Scientist: The target is the bacterial ribonuclease P protein component: MAAQARGRRLSTPHFGLTLAPRPVGSPRLGLVVSRRLGKAVRRNRVKRLLREYFRRHRALLPPADIIIVARKGAAALSYGEVQAELNRLLLPRARSGEGEKT

The starting nanobody, numbered sequentially, is: QVQLQESGGGLVQAGGSLRLSCAASGNTSNILFIGWYRQAPGKEREFVAGIFDGVTNYADSVKGRFTISRDNAKNTVYLQMNSLKPEDTAVYYCAAFDEGDERWYWGQGTQVTVSS

Predicted complex (target, then binder):
């Protein structure tokens, strides 16, 4: 898939994101968690947290191919920390008119 | 900063049509995504239709009935809603993601009510 090469690149402290538009269909998730991030158990935990985030927020996510690359330190994050970082870029939360900044 | 203002909501009978408008103002030159979300009473907000980097997409529940379009000269995005159903009743929100400041912006919402 060429989405990672042709998409828009964004980042958070612990994740690199590539977003490529999808002309048809729901958002799709791709994950890159390199072996340099730690042992298999830690890498699998990062993948599970990211898949859980995607599952919980699918209805709000932009209609894109979303490639998430875990960066240094990602394996130490809780789910709440993962959610906070990704929501800033991926989730259009219903805070309109209230002035909340993230 | 970007400001978004929705208009065009109202009461319509099932099978009818409405056209929503979202006027964008402020610094609109870096908008990567602009589109429509809706929230029905007691439900979570959900994606309806959007334009991401020039590419349109639709939620499955509205495909074939709703059409999103953009007038760049007016900085306005439209949602043409045909064959409306009572299930389409919701507050419709315009949302935009500005890649320059990496922030989401929202309008105040416009109510669409579809009576059976």
């Amino acid at each position: 898939m060429a989405a990672q090469a042709r998409g828009r690149r964004l980042s958070t402290p612990h994740f690199g994101l590539t977003l490529a538009p999808r002309p048809v269909g729901s958002p799709r998730l791709g994950l890159v968690v390199s072996r340099r991030l730690g042992k298999a158990v830690r890498r699998n935990r990062v993948k599970r947290l990211l898949r859980e985030y995607f599952r919980r927020h699918r209805a709000l996510l932009p209609p894109a191919d979303i490639i998430i690359v875990a960066r240094k330190g990602a394996a130490a994050l809780s789910y709440g920390e993962v959610q906070a970082e990704l929501n800033r870029l991926l989730l259009p939360r219903a805070r309109s008119g209230e002035g909340e900044k993230t | 900063q970007v400001q978004l203002q929705e208009s065009g909501g109202g009461l319509v009978q099932a099978g009818g049509s409405l056209r929503l408008s979202c006027a964008a103002s402020g610094n609109t030159s870096n908008i990567l995504f602009i589109g429509w979300y809706r929230q029905a009473p007691g439900k979570e907000r959900e994606f309806v239709a959007g334009i991401f980097d020039g590419v349109t997409n639709y939620a499955d529940s509205v495909k074939g009935r709703f059409t999103i379009s953009r007038d760049n000269a007016k900085n306005t995005v439209y949602l043409q809603m045909n064959s409306l159903k009572p299930e389409d009743t919701a507050v419709y929100y315009c949302a935009a993601f500005d890649e320059g400041d990496e922030r989401w912006y929202w309008g105040q919402g416009t109510q669409v009510t579809v009576s059976s």

Colleague: Every structure and binding effect here is computed, not measured.

Scientist: What happens on mutating the binder's phenylalanine 52 to valine and arginine 103 to proline?

Colleague: Phe52, in CDR2, touches target Leu19, Ala20, Pro21 and Ala64; Arg103, in CDR3, has no steady partner. This mutant is predicted to weaken binding, so the start remains the incumbent. No reliable pose emerges, but valine may be too small, or proline may distort CDR3.

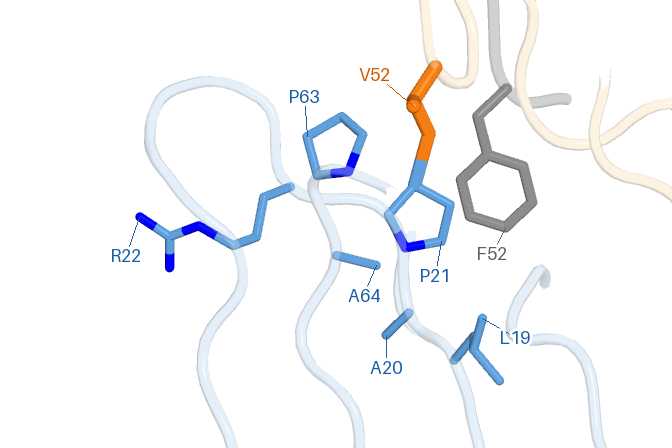
Phenylalanine 52 to valine, old side chain gray and new orange, with target residues including Leu19 and Pro21 in blue. Here and below, any dashes link polar atoms that lie close in one sampled model; only those that persist from model to model count as bonds in the text.

Scientist: And leucine 32 to glycine, in CDR1, with phenylalanine 97 to leucine, in CDR3?

Colleague: Leu32 rests against target Arg8, Phe97 against target Leu10 and Leu89. Predicted binding weakens. The pose is uncertain, though both mutations plausibly remove packing surface.

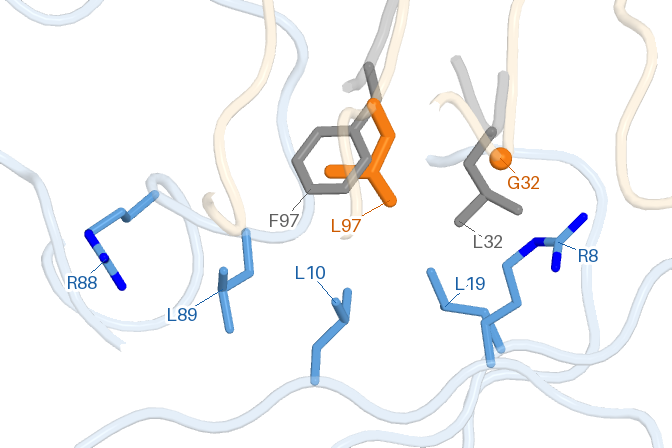
Phenylalanine 97 to leucine and leucine 32 to glycine, near target Arg8 and Leu89.

Scientist: Asparagine 57 to valine, with arginine 103 to glutamate?

Colleague: Asn57, in CDR2, touches target Pro63 and hydrogen-bonds to the target backbone at Arg22 and Gly25; Arg103 is unengaged. The pair is predicted to strengthen binding greatly and becomes the incumbent. Val57 keeps only Pro63, Glu103 stays free, and binder Phe47 gains target Pro62, while binder Glu102 loses its salt bridge to target Arg88. Valine may suit the proline-rich surface, or glutamate the target's positive charge.

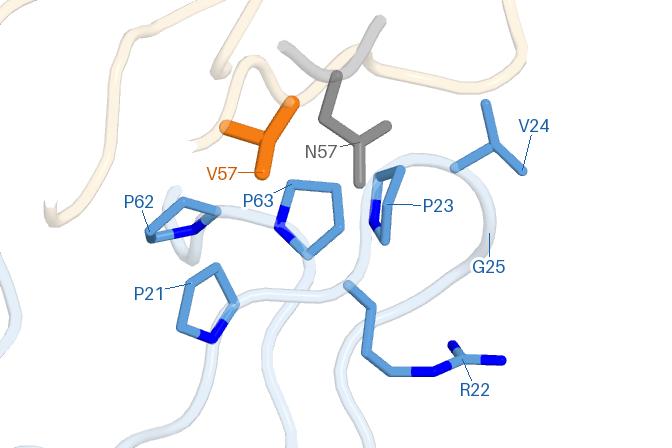
Asparagine 57 to valine, near target Arg22, Gly25 and Pro63.

Scientist: What about valine 57 to alanine and glutamate 103 to alanine?

Colleague: Only Val57 has a partner, target Pro63. Modelled binding weakens sharply, with no dependable pose. Lost packing or lost charge could be responsible.

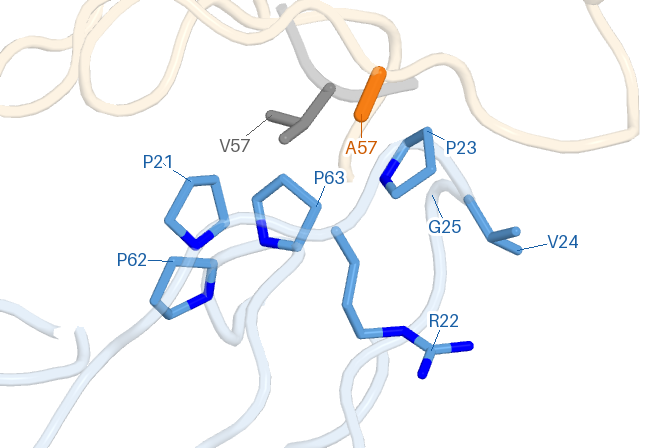
Valine 57 to alanine, near target Pro63.

Scientist: Aspartate 53 to isoleucine, threonine 56 to proline and tyrosine 58 to isoleucine in CDR2, plus aspartate 101 to leucine in CDR3?

Colleague: Asp53 forms a salt bridge with target Arg8. Thr56 grazes target Pro23, Tyr58 shares a backbone hydrogen bond with it, and Asp101 is free. This mutant is predicted to strengthen binding and takes over as incumbent. Ile53 packs against target Arg8 and Pro21, while the other three positions behave as before. Binder Phe47 gains target Leu61, and binder Phe52 gains target Pro62. Broader nonpolar contact may explain it, though no mutation is isolated.

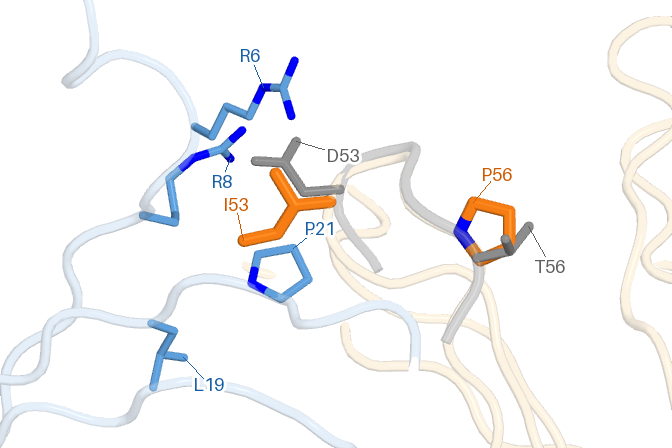
Aspartate 53 to isoleucine and threonine 56 to proline, with target Arg8 and Pro21.

Scientist: Phenylalanine 97 to leucine, with glutamate 99 to tryptophan?

Colleague: Phe97 now lies against target Leu89, and Glu99 forms a salt bridge with target Arg8. Much weaker binding is predicted. Leu97 only brushes Leu89, and Trp99 only brushes target Leu10, suggesting that CDR3 loses two footholds.

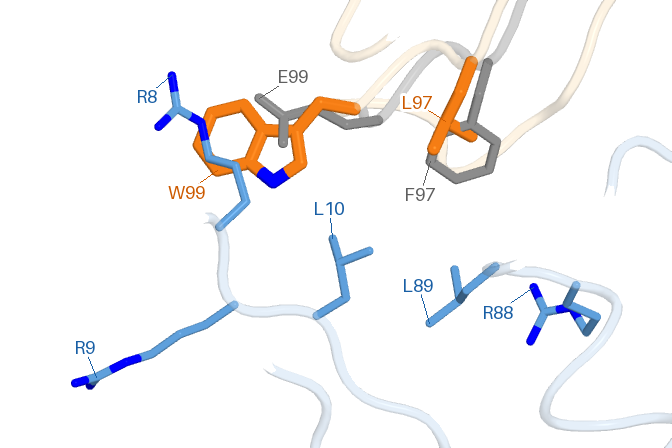
Glutamate 99 to tryptophan and phenylalanine 97 to leucine, near target Arg8, Leu10 and Leu89.

Scientist: Phenylalanine 52 to tryptophan and tryptophan 104 to aspartate?

Colleague: Phe52 covers target Leu19, Pro21, Pro62 and Ala64. Trp104, in CDR3, covers target Leu91 and Pro92, hydrogen-bonding to the former's backbone. These mutations are predicted to weaken binding severely, leaving no trustworthy pose. Tryptophan may crowd its patch, and aspartate probably suits nonpolar neighbours poorly.

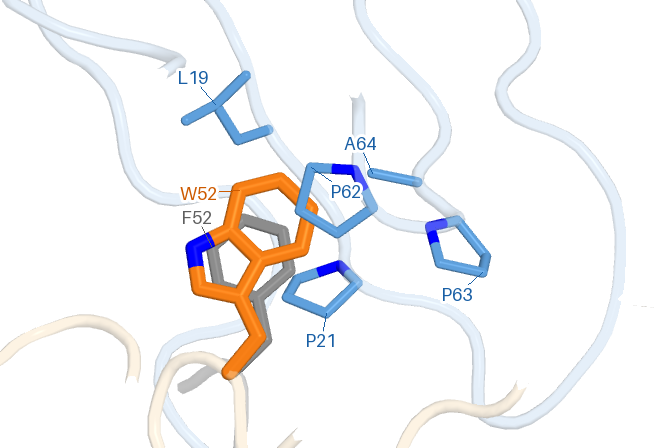
Phenylalanine 52 to tryptophan, near target Leu19, Pro21 and Pro62.

Scientist: Valine 55 to aspartate, valine 57 to isoleucine, glutamate 99 to threonine and tryptophan 104 to tyrosine?

Colleague: In order, they contact target Pro21, Pro63, Arg8, and Leu91 with Pro92. Computed binding is far weaker. The nanobody cannot be placed reliably, so the cause is unclear.

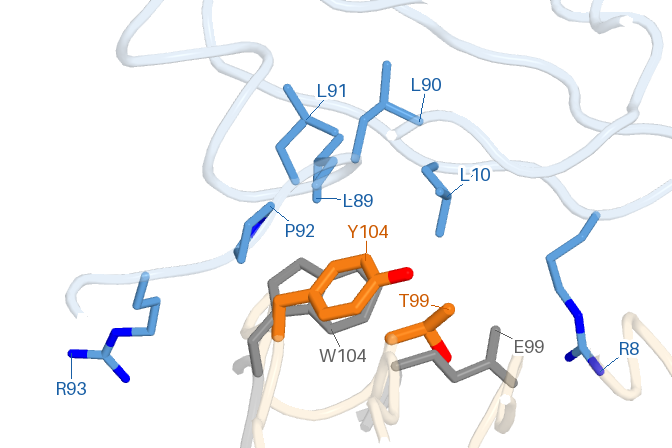
Tryptophan 104 to tyrosine and glutamate 99 to threonine, near target Arg8, Leu91 and Pro92.

Scientist: How about leucine 32 to glutamine, phenylalanine 52 to methionine, valine 55 to isoleucine and glutamate 102 to leucine?

Colleague: Their target partners are Arg8, the Leu19 patch, Pro21 and Leu89, respectively. Binding is predicted to weaken. Ile55 adds target Arg6 and Leu102 keeps its partner, but Gln32 loses Arg8 and Met52 loses Leu19, which may outweigh the gains.

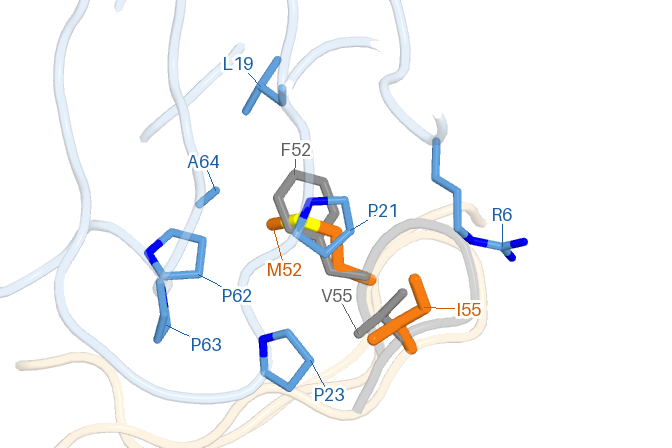
Phenylalanine 52 to methionine and valine 55 to isoleucine, near target Arg6, Leu19 and Pro21.

Scientist: Leucine 32 to isoleucine, valine 55 to aspartate, isoleucine 58 to alanine and leucine 101 to valine?

Colleague: The first three meet target Arg8, Pro21 and Pro23; Leu101 is free. The prediction is a large weakening. Asp55 gains a salt bridge to target Arg6, but Ala58 loses the backbone bond to Pro23, and binder Asp60 its bond to target Gly25. Those bonds may matter more than the new charge pair.

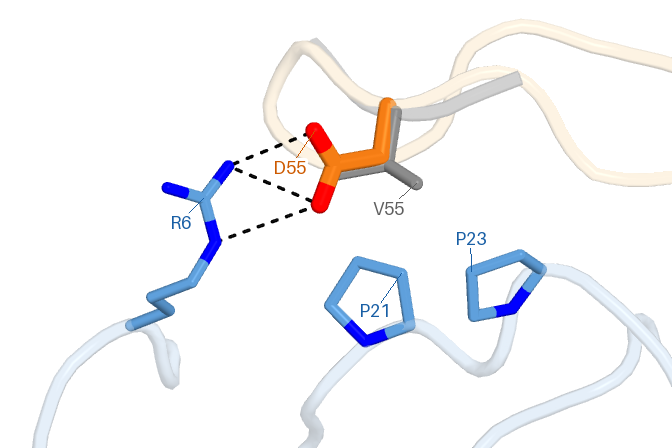
Valine 55 to aspartate, near target Arg6 and Pro21.

Scientist: Valine 57 to isoleucine and isoleucine 58 to phenylalanine?

Colleague: Val57 touches target Pro63, and Ile58 bonds to target Pro23. Expected binding weakens. The bond survives and Ile57 also reaches Pro23, but binder Phe47 and Phe52 lose target Leu61 and Pro62, respectively. Extra bulk may shift the fit.

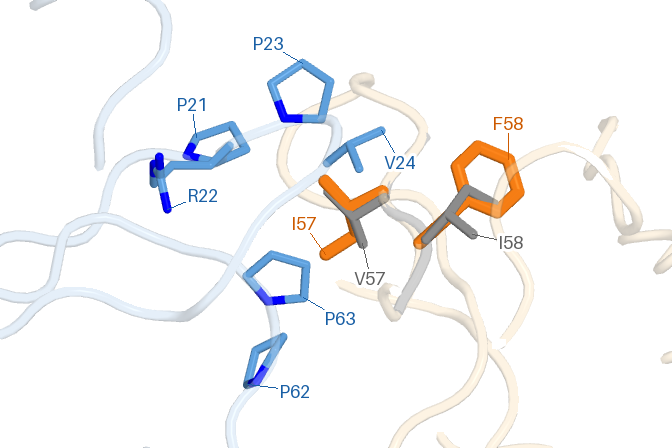
Valine 57 to isoleucine and isoleucine 58 to phenylalanine, near target Pro23 and Pro63.

Scientist: Isoleucine 58 to valine, with phenylalanine 97 to histidine?

Colleague: The old residues hold target Pro23 and Leu89. This pair is predicted to weaken binding greatly. Both contacts persist, and His97 adds a hydrogen bond to target Arg88's backbone, so contacts explain little. Burying a more polar ring may be costly.

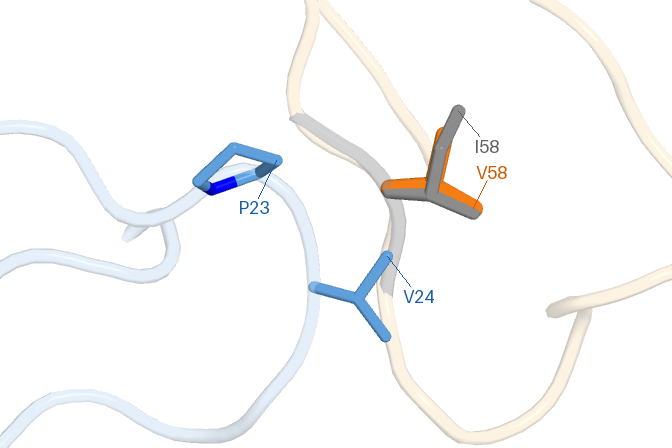
Isoleucine 58 to valine, near target Pro23 and Val24.

Scientist: Leucine 32 to isoleucine, phenylalanine 52 to leucine, isoleucine 58 to valine and glutamate 99 to asparagine?

Colleague: Leu32 and Glu99 share target Arg8, Phe52 covers the target's Leu19 patch, and Ile58 holds target Pro23. Modelled binding comes out weaker. Ile32 and Val58 keep their contacts, but Leu52 loses target Leu19 and Ala64, and Asn99 loses the salt bridge. Either could account for it.

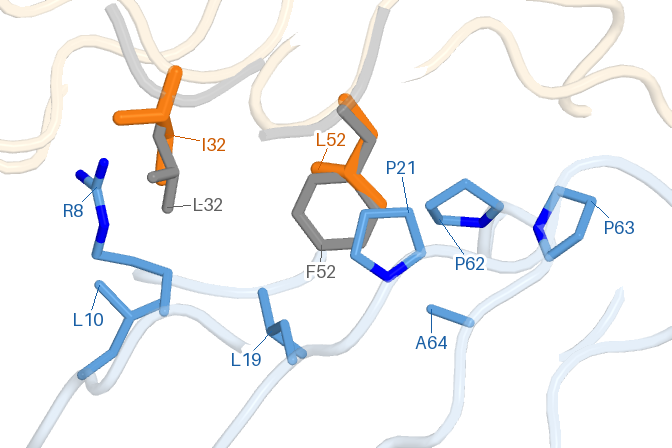
Phenylalanine 52 to leucine and leucine 32 to isoleucine, near target Arg8, Leu19 and Ala64.

Scientist: Phenylalanine 33 to valine, phenylalanine 52 to tyrosine, valine 55 to proline and valine 57 to leucine?

Colleague: Phe33, in CDR1, skims target Pro62; the others cover the target around Pro21 and Pro63. Predicted binding weakens steeply, without a credible pose. CDR2 may no longer match that surface.

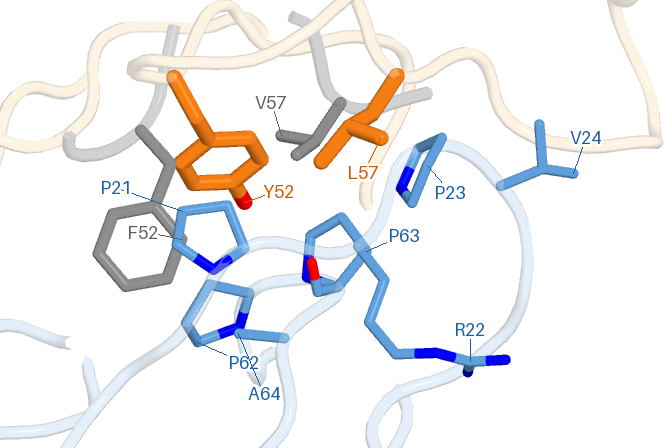
Phenylalanine 52 to tyrosine and valine 57 to leucine, near target Pro21 and Pro63.

Scientist: And phenylalanine 33 to tyrosine, isoleucine 53 to leucine, proline 56 to tryptophan and phenylalanine 97 to tyrosine?

Colleague: Phe33 and Pro56 graze the target, Ile53 meets target Arg8 and Pro21, and Phe97 meets target Leu89. The mutant is predicted to weaken binding markedly. Leu53 keeps both partners, but Tyr97 hardly reaches Leu89 and binder Glu102 loses it, so CDR3 may be loosening.

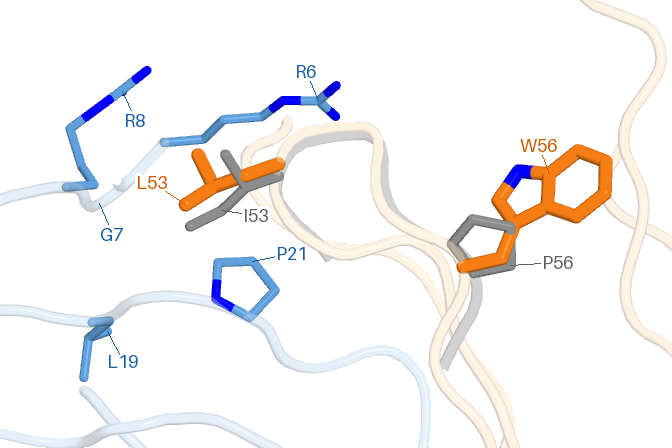
Isoleucine 53 to leucine and proline 56 to tryptophan, with target Arg8 and Pro21.

Scientist: Valine 55 to threonine and glutamate 99 to lysine?

Colleague: Val55 sits on target Pro21, and Glu99 pairs with target Arg8. Weaker binding is expected. Thr55 keeps its contact, while Lys99 trades the salt bridge for packing against target Leu10, plausibly because like charges repel.

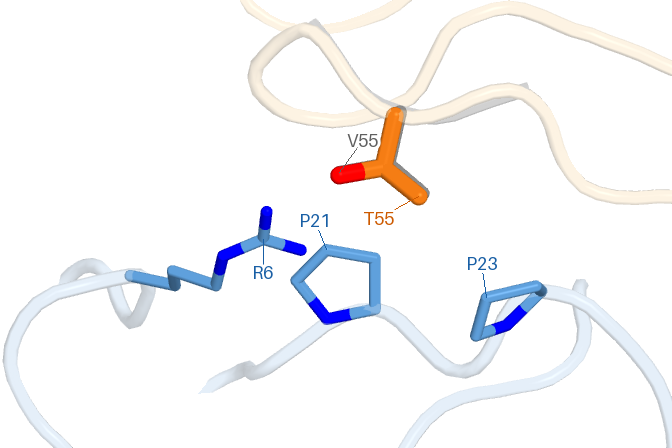
Valine 55 to threonine, near target Pro21.

Scientist: Isoleucine 53 to tryptophan and isoleucine 58 to leucine?

Colleague: Ile53 spans target Arg8 and Pro21; Ile58 bonds to target Pro23. The mutations are predicted to weaken binding. Those contacts remain and Trp53 adds target Gly7, but binder Phe52 loses target Pro62, perhaps nudged by its larger neighbour.

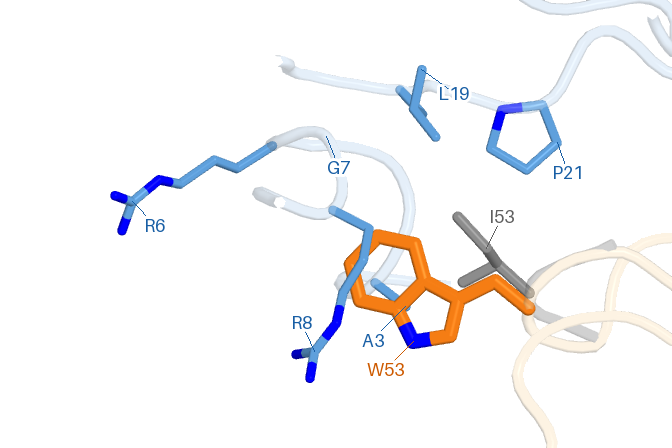
Isoleucine 53 to tryptophan, near target Gly7, Arg8 and Pro21.

Scientist: Which design is best overall?

Colleague: The incumbent carrying Ile53, Pro56, Val57, Ile58, Leu101 and Glu103. It is predicted to bind far more strongly than the start, with moderate confidence in its interface: QVQLQESGGGLVQAGGSLRLSCAASGNTSNILFIGWYRQAPGKEREFVAGIFIGVPVIADSVKGRFTISRDNAKNTVYLQMNSLKPEDTAVYYCAAFDEGLEEWYWGQGTQVTVSS

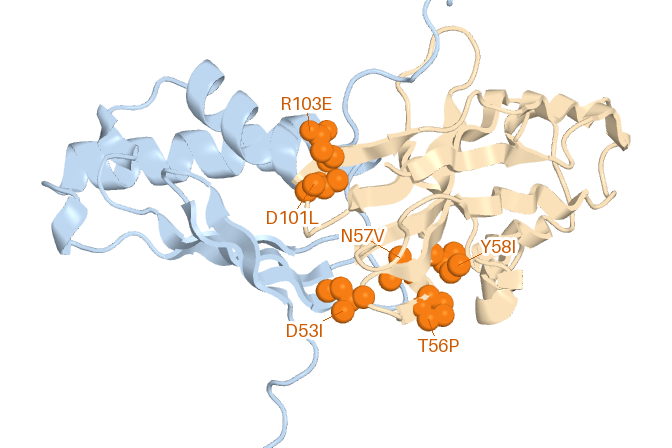
The final complex, target pale blue and binder pale orange, with mutated side chains as orange spheres.

Scientist: What does this target want from a binder?

Colleague: The predictions favor close-fitting nonpolar side chains in CDR2: Phe52, Ile53, Val55 and Val57, over target Leu19, Pro21, Pro62 and Pro63. Hydrogen bonds from binder position 58's backbone and Asp60 hold the target backbone at Pro23 and Gly25.

In CDR3, they favor Phe97 on target Leu89, Trp104 on target Leu91 and Pro92, and acidic Glu99 beside target Arg8, which binder Leu32 also touches. Framework Tyr37, Phe47 and Trp106 add aromatic packing, though no mutant tests them.

They disfavor resizing binder residues 52 and 57, a smaller or more polar residue at 97, and losing the negative charge at 99. Every mutant combines mutations, so each of these preferences is an inference.